# A helical minibinder for a Rickettsiales iron-sulfur cluster assembly accessory protein

The starting design was a 69-residue minibinder that laid two helices against an iron-sulfur cluster assembly accessory protein from Rickettsiales.

Target: MNNFNITNSAAKRISFLQNNSSEKKYFRISVNGGGCSGFMYEFVFTREKHENDLVFQKNSVFVLIDEISQKFLNNAKLEFIEELGNSYFQISNPNASSKCGCGNSFSL

Starting design: QRRQQRRQQAARERARRARKRAFYQRYFRMFMDQLKKMEKKGGKTKKKKQVIRMLRQMIRFVRRQMAQL

The predicted pose of the binder on its target:
């Protein structure tokens, strides 16, 4: 089962940042090694979709997650958070046991 | 023209397989590197042992996928 949730706030922000650019056709989310907890989320706009990508859609926004990253992100949710003087994308991940920093680093 | 088309098709398939192998190989290296770090520090926490077990499981999965290419 491959499930990933994109909130309206995240989709609105992604659409705004895409600004109709063909170079920003997709919003890619990846899990990489690193961070204080061993893993990190990475967010990148890209024009390229790869064979191993799963595609998740909210409104007109397409999010790509490769099949390996999806194993870490099943049932997770992408949000866009706005605070005083700070705004950022955040992953709420039920598979993660802890977060470090702004929530883009995690452990299992 | 047909010969060229078949050569182009074969080249695309080889490139597709190469990209897929590189994809899994990058994750294999990432998981191996993380496993080394976890084992090097040593430790008795249940969380650390659980992460090591998960990394080994992911390494096995990635190897299996590469073997099918």
């Amino acid at each position: 089962m491959n499930n990933f949730n994109i909130t309206n706030s995240a989709a609105k922000r992604i659409s705004f940042l895409q600004n109709n650019s063909s170079e920003k056709k997709y919003f890619r989310i990846s899990v990489n090694g690193g961070g204080c907890s061993g893993f990190m989320y990475e967010f990148v706009f890209t024009r390229e979709k790869h064979e191993n990508d799963l595609v998740f859609q909210k409104n007109s926004v397409f999010v790509l997650i490769d099949e390996i990253s999806q194993k870490f992100l099943n049932n997770a949710k992408l949000e866009f958070i706005e605070e005083l003087g700070n705004s950022y994308f955040q992953i709420s991940n039920p598979n993660a046991s802890s977060k470090c920093g702004c929530g883009n680093s995690f452990s299992l | 023209q047909r010969r060229q088309q078949r050569r182009q098709q074969a080249a695309r398939e080889r490139a597709r397989r190469a990209r897929k192998r590189a994809f899994y190989q990058r994750y294999f290296r990432m998981f191996m590197d993380q496993l080394k770090k976890m084992e090097k520090k040593g430790g008795k926490t249940k969380k650390k042992k659980q992460v090591i077990r998960m990394l080994r499981q992911m390494i096995r999965f990635v190897r299996r996928q590469m073997a099918q290419l």

The binder's first helix ran from target E51 and N52, across the target's D66 to F72 stretch, to target G33 and G38. Its second helix rested on target I68, K71 and L108.

All structures and binding outcomes here were computed, and none was measured. Each step altered the template, meaning the best design up to that point. Substitutions are always in the binder, and target residues are labelled as such.

## Step 1: K to R at position 37

K37, on the first helix, had no steady contact with the target. The variant's predicted binding was on par with the template's. Arginine kept the charge and only grazed target G34, apparently adding little, and was not retained.

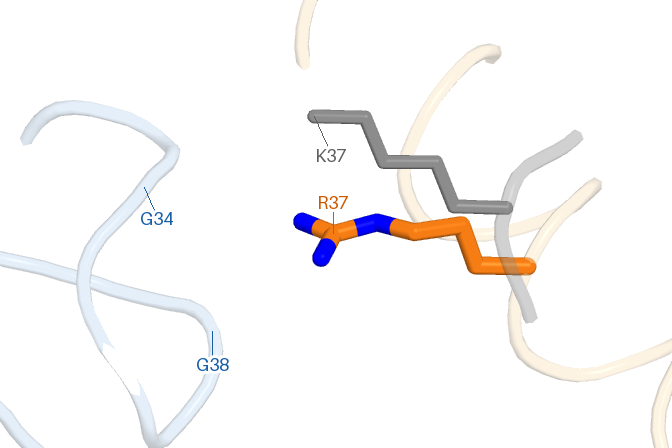
K to R at position 37 near target G34 and G38, with the old side chain gray, the new one orange and target residues blue. The close-ups each come from a single predicted structure, whose polar contacts are dashed; the discussion ignores those that don't recur across predictions.

## Step 2: F to I at position 23, Y to F at 24, M to L at 54, L to M at 55

F23 packed against target N52, D66, E67 and I68, and Y24 hydrogen-bonded to target E67. M54 lay on target L108, while L55 brushed target F39.

Relative to the template, the set made a far poorer predicted binder and was dropped. No reliable pose emerged. Losing the ring at 23 or the hydroxyl at 24 could have been responsible, but neither was isolated here.

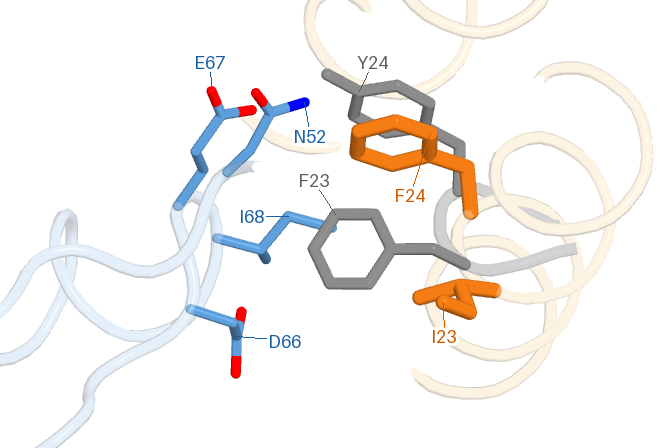
F to I at position 23 and Y to F at 24, beside target N52, D66, E67 and I68.

## Step 3: R to K at position 16, K to F at 20, Y to R at 24, F to Y at 31

R16 and K20 formed salt bridges with target E51, Y24 bonded to target E67, and F31 covered target I68 and F72.

With these substitutions, the binder was expected to bind far more loosely, so the template stood. The variant could not be placed with confidence, leaving no contacts to explain the loss.

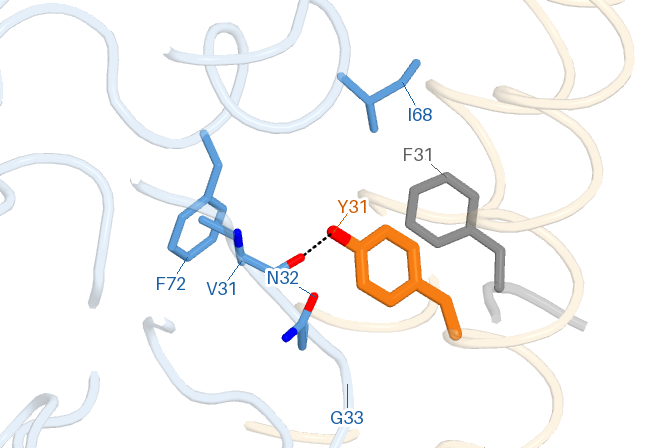
F to Y at position 31, with target V31, N32, G33, I68 and F72.

## Step 4: F to Y at position 61

F61, on the second helix, packed against target I68 and K71. Tyrosine there was predicted to help binding, and the variant became the template.

Y61 kept that packing, extended it to target E67 and hydrogen-bonded to that glutamate. The likely advantage was a hydroxyl that reached a carboxylate while the ring stayed on nonpolar surface.

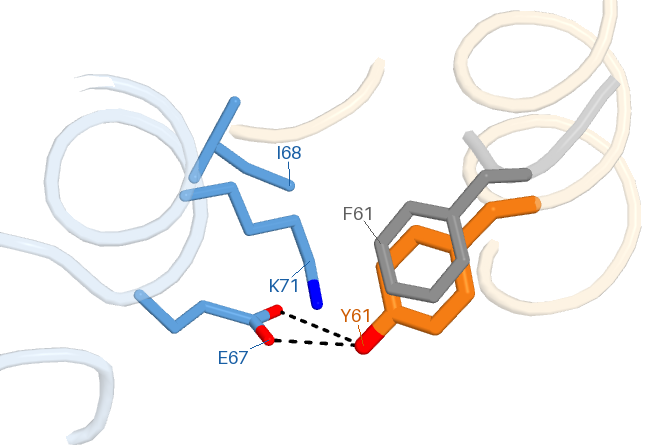
F to Y at position 61, against target E67, I68 and K71.

## Step 5: Q to M at position 25

Q25, on the first helix, made no lasting target contact. The methionine variant's computed binding matched the template's. M25 was equally uninvolved, which probably explains the result, and glutamine stayed.

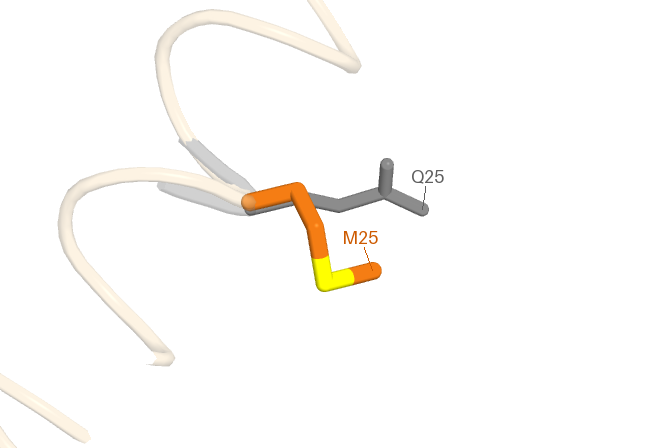
Q to M at position 25, with no target residue close enough to draw.

## Step 6: R to E at position 16, K to A at 20, Y to Q at 24, K to R at 47

R16 and K20 paired with target E51. In this template Y24 hydrogen-bonded to both target N52 and E67, and K47 to target S97.

Compared with the template, this was a much poorer binder in the prediction, and it was set aside. Its pose was uncertain. Replacing the positive pair with an acid and an alanine plausibly disfavored the approach to target E51, though the other changes may have contributed.

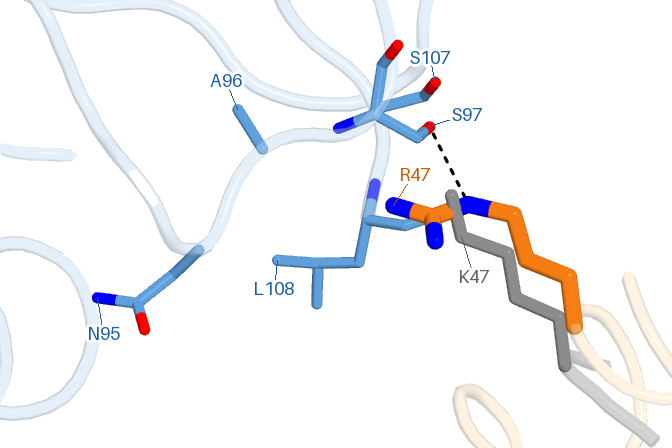
K to R at position 47, near target N95, A96, S97, S107 and L108.

## Step 7: R to M at position 16, Y to F at 24, M to L at 30, Y to S at 61

R16 bridged to target E51, and both tyrosines bonded to target E67. M30 lay across target N32, G33 and F39.

Once these were in place, modelled binding was far looser, and the template was kept. No dependable pose was found. Removing both tyrosine partners of target E67 was one possible cause among several.

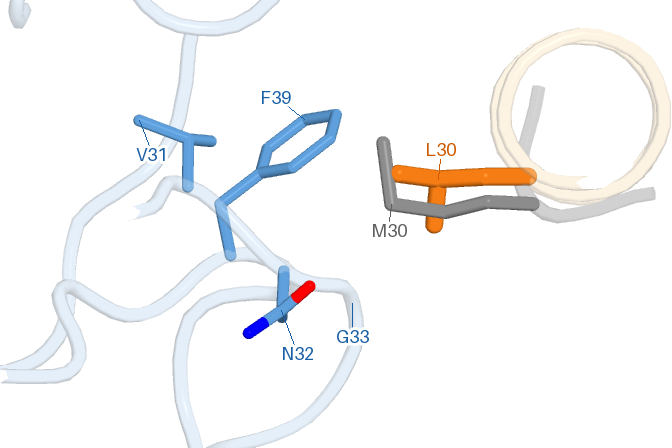
M to L at position 30, with target V31, N32, G33 and F39.

## Step 8: K to E at position 20, Y to F at 27, K to Q at 47, Y to F at 61

K20 paired with target E51. Y27 hydrogen-bonded to target D66 and S69, K47 to target S97, and Y61 to target E67. Together, the substitutions were predicted to hurt binding badly and were discarded.

Both phenylalanines still packed but could not hydrogen-bond, and Q47 only skimmed target S97 and L108. E20 bonded to target N52, while binder R19 picked up a salt bridge to target E51. These new links apparently could not replace the lost ones.

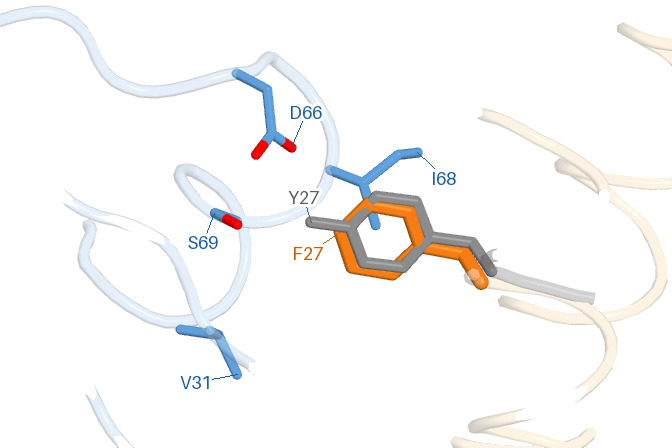
Y to F at position 27, beside target V31, D66, I68 and S69.

## Step 9: F to H at position 23

F23 sat against target N52, D66, E67 and I68. The histidine variant's predicted binding was weaker than the template's, so phenylalanine remained.

H23 packed only on target D66. On the other helix, M58 lost target I68 and Y61 lost target K71. A smaller, more polar ring probably filled this site less well, with effects across both helices.

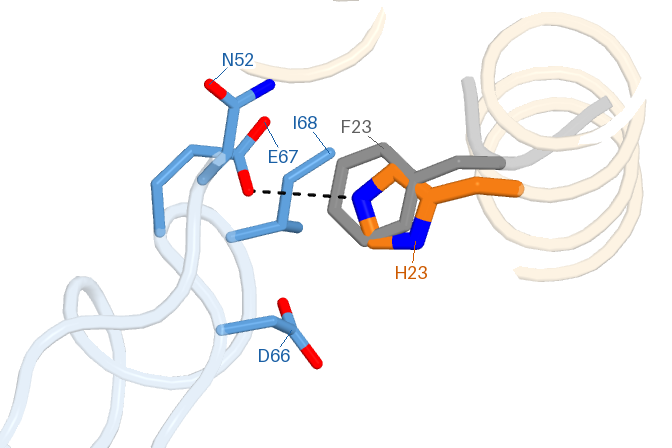
F to H at position 23, with target N52, D66, E67 and I68.

## Step 10: R to A at position 16, M to Y at 30, K to Y at 47, M to R at 54

R16 bridged to target E51, M30 covered target N32, G33 and F39, K47 bonded to target S97, and M54 touched target L108. Against the template, the combination made a far poorer modelled binder and was not kept.

The binder took a different pose. A16 had no steady contact, Y30 moved to target K71, and Y47 reached target H50, E51 and E67. R54 formed a salt bridge with target D66 and hydrogen bonds to target N32, S69 and the V31 backbone. These attractive-looking contacts seemingly did not make up for the original arrangement.

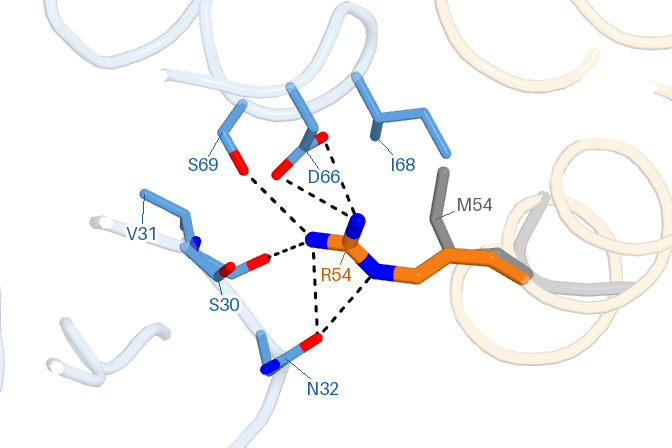
M to R at position 54, with the old binder laid onto the new pose, near target S30, V31, N32, D66, I68 and S69.

## Step 11: L to T at position 55

L55, on the second helix, was in marginal contact with target F39. With threonine, the binder was expected to bind about as before, and leucine stayed.

T55 was just as marginal. Binder V51 gained target F39 and M58 gained target F72, while K20 lost its bridge to target E51, Y24 its bond to target N52, and M30 its packing on target F39. Those shifts may have offset one another or mattered little.

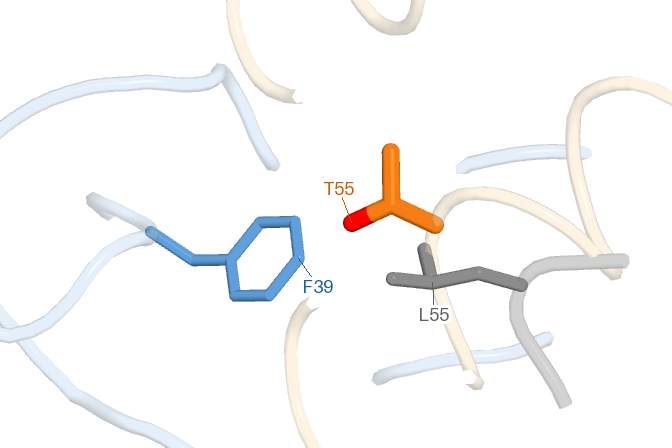
L to T at position 55, next to target F39.

## Step 12: Y to W at position 61

Y61 bonded to target E67 and packed on target E67, I68 and K71. Tryptophan was predicted to hurt binding severely and was not adopted.

W61 kept target I68 and K71 but lost E67, suggesting that a larger ring could not stand in for a well-placed hydroxyl. K20, Y24 and M30 also lost the same contacts as in step 11, where those losses had been tolerated.

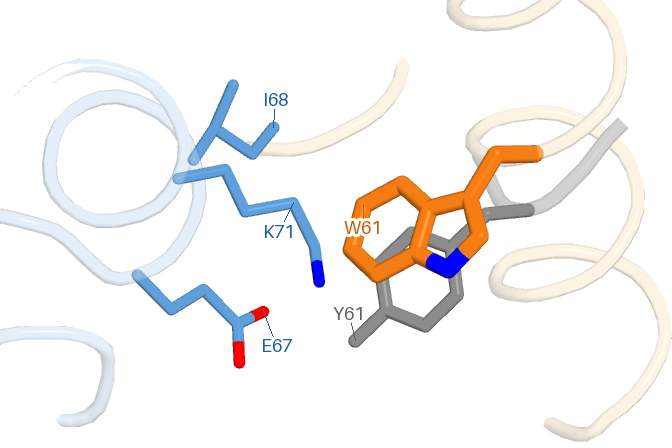
Y to W at position 61, against target E67, I68 and K71.

## Step 13: K to R at position 47

K47, on the second helix, hydrogen-bonded to target S97. The arginine variant's computed binding was level with the template's. R47 instead packed on target L108 and bonded to its backbone, apparently an even trade, and was not carried forward.

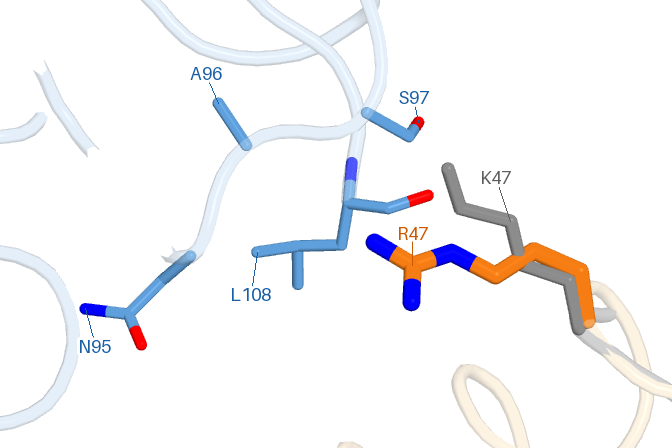
K to R at position 47, near target N95, A96, S97 and L108.

## Step 14: F to L at position 31

F31 covered target I68 and F72. Relative to the template, leucine made a roughly equivalent predicted binder, so phenylalanine stayed.

L31 scarcely reached target F72, but M30 and M58 now packed there, giving up target N32 and I68 respectively. The flexible methionines may have compensated for the missing ring.

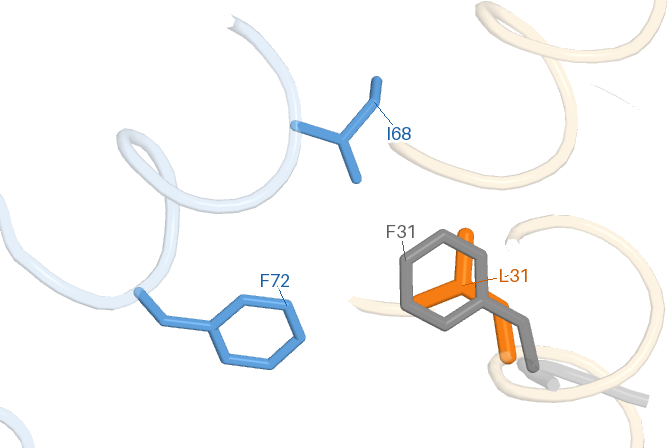
F to L at position 31, with target I68 and F72.

## Step 15: Y to N at position 61

Y61 spanned target E67, I68 and K71, with its hydrogen bond to E67. With asparagine in its place, modelled binding was far looser, and tyrosine was retained.

N61 held no steady contact, and M58 shifted from target I68 to F72. Asparagine can donate a hydrogen bond, but it probably lacked both the reach and the packing surface needed here.

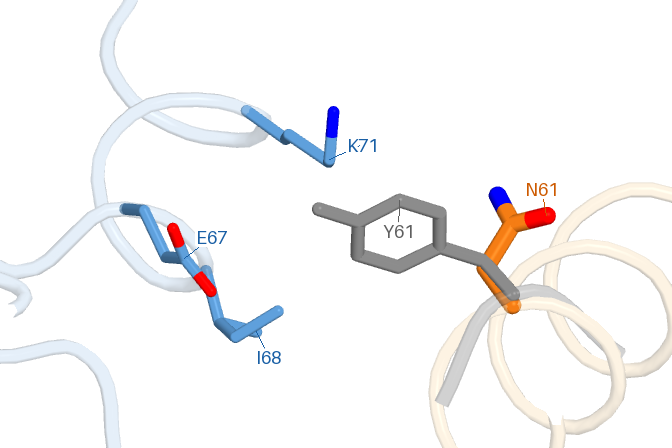
Y to N at position 61, beside target E67, I68 and K71.

## Step 16: R to N at position 16, F to L at 23, Y to K at 24, Q to E at 34

R16 paired with target E51, while F23 and Y24 both met target N52 and E67. Q34 packed on target G38 and F39 and bonded to the G38 backbone.

This group was predicted to hurt binding greatly and was dropped. With no trustworthy pose, the loss could not be traced to any one substitution.

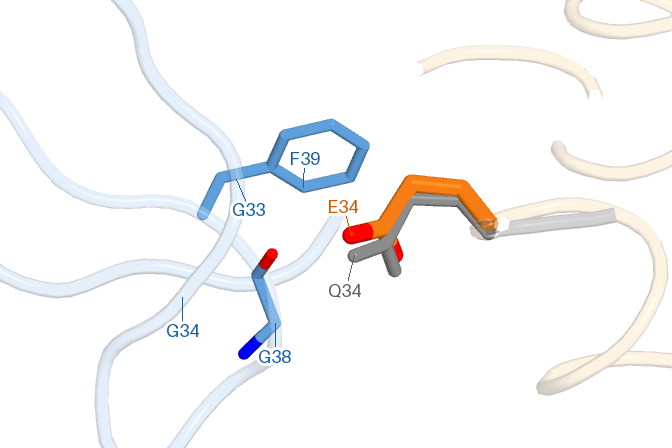
Q to E at position 34, with the variant laid onto the earlier design's pose, near target G33, G34, G38 and F39.

## Step 17: K to A at position 20, F to N at 23, Y to F at 27, F to L at 31

K20 bridged to target E51. F23, Y27 and F31 all packed on target I68, with Y27 also bonding to target D66 and S69.

The variant's predicted binding was far weaker than that of the template, which stood. No convincing pose formed. Leucine at 31 had been tolerated alone, so suspicion fell on the other substitutions or the combination.

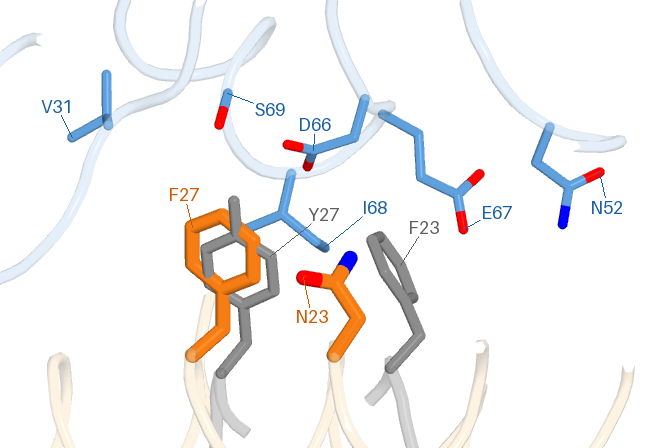
F to N at position 23 and Y to F at 27, with target V31, N52, D66, E67, I68 and S69.

## Step 18: Y to F at position 27, Q to F at 34, K to A at 47, M to F at 58

Y27 hydrogen-bonded to target D66 and S69, Q34 to the target G38 backbone, and K47 to target S97. M58 packed on target I68 and K71. Compared with the template, the set made a poorer predicted binder and was not kept.

F27 and F34 preserved the packing without the hydrogen bonds, A47 lost contact, and F58 lay on target K71 and F72. The added aromatic surface apparently did not repay the lost polar contacts.

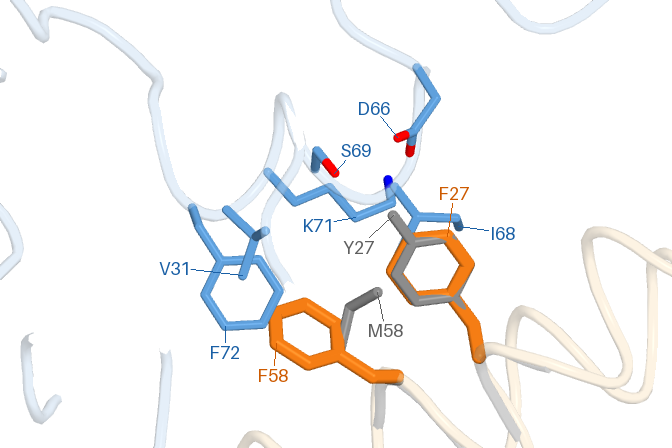
Y to F at position 27 and M to F at 58, with target V31, D66, I68, S69, K71 and F72.

## Step 19: R to G at position 7, V to A at 51, M to F at 54, M to L at 58

R7 had no steady target contact. V51 and M54 packed on target L108, and M58 on target I68 and K71. Once these substitutions were made, the binder was expected to bind more tightly, and it became the template.

G7 made no steady contact either, and A51 still touched target L108. F54 spanned target K71, F72 and L108, L58 packed on target K71 and F72, and L55 gained target L108. Fuller nonpolar packing with the hydrogen-bonding tyrosines intact was the likely reason, though no substitution was tested alone.

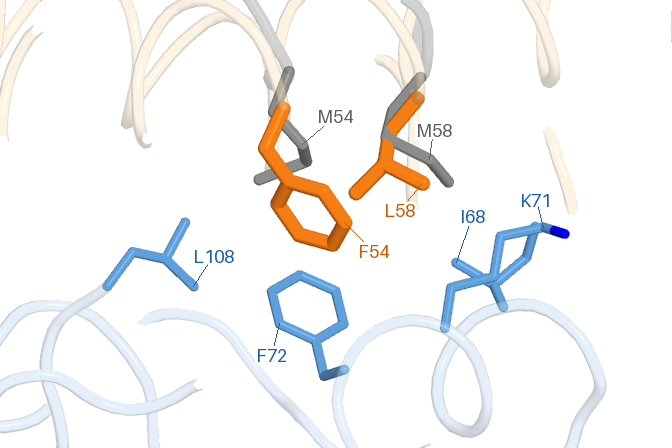
M to F at position 54 and M to L at 58, against target I68, K71, F72 and L108.

## The resulting design

The best design combined the substitutions of steps 4 and 19. Its predicted binding was far better than that of the starting design, and its interface was modelled with confidence.

Final design: QRRQQRGQQAARERARRARKRAFYQRYFRMFMDQLKKMEKKGGKTKKKKQAIRFLRQLIRYVRRQMAQL

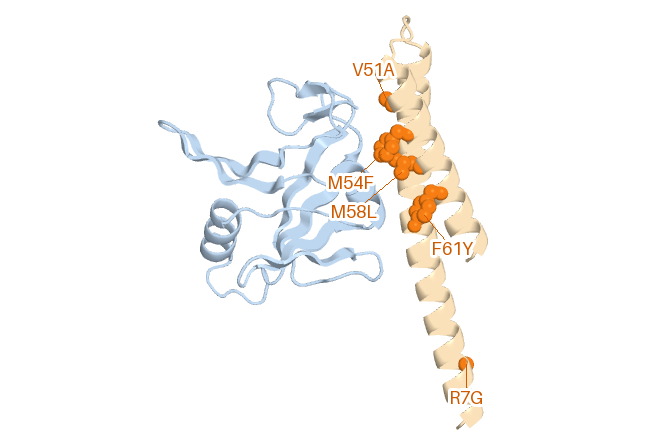
The whole final complex, with the target pale blue, the binder pale orange and side chains that differ from the start as orange spheres.

## What this target wants from a binder

The predictions favored aromatic packing around target I68, with hydrogen bonds to the neighboring acids. The clearest evidence was at binder position 61, where tyrosine reached target E67 and outperformed phenylalanine, tryptophan and asparagine. At position 23, phenylalanine was preferred to histidine.

Support for the other polar contacts came only from grouped substitutions. It favored keeping Y24 for target N52 and E67, Y27 for target D66 and S69, Q34 for the target G38 backbone, and positive side chains at 16 and 20 for target E51.

On the second helix, the predictions favored A51, F54 and L58 as a nonpolar group over target K71, F72 and L108. Position 31 accepted phenylalanine or leucine, and the single substitutions at 25, 37, 47 and 55 made little difference. The changes to avoid were replacing Y61, putting a smaller polar residue at 23, and removing several hydrogen bonds or salt bridges at once.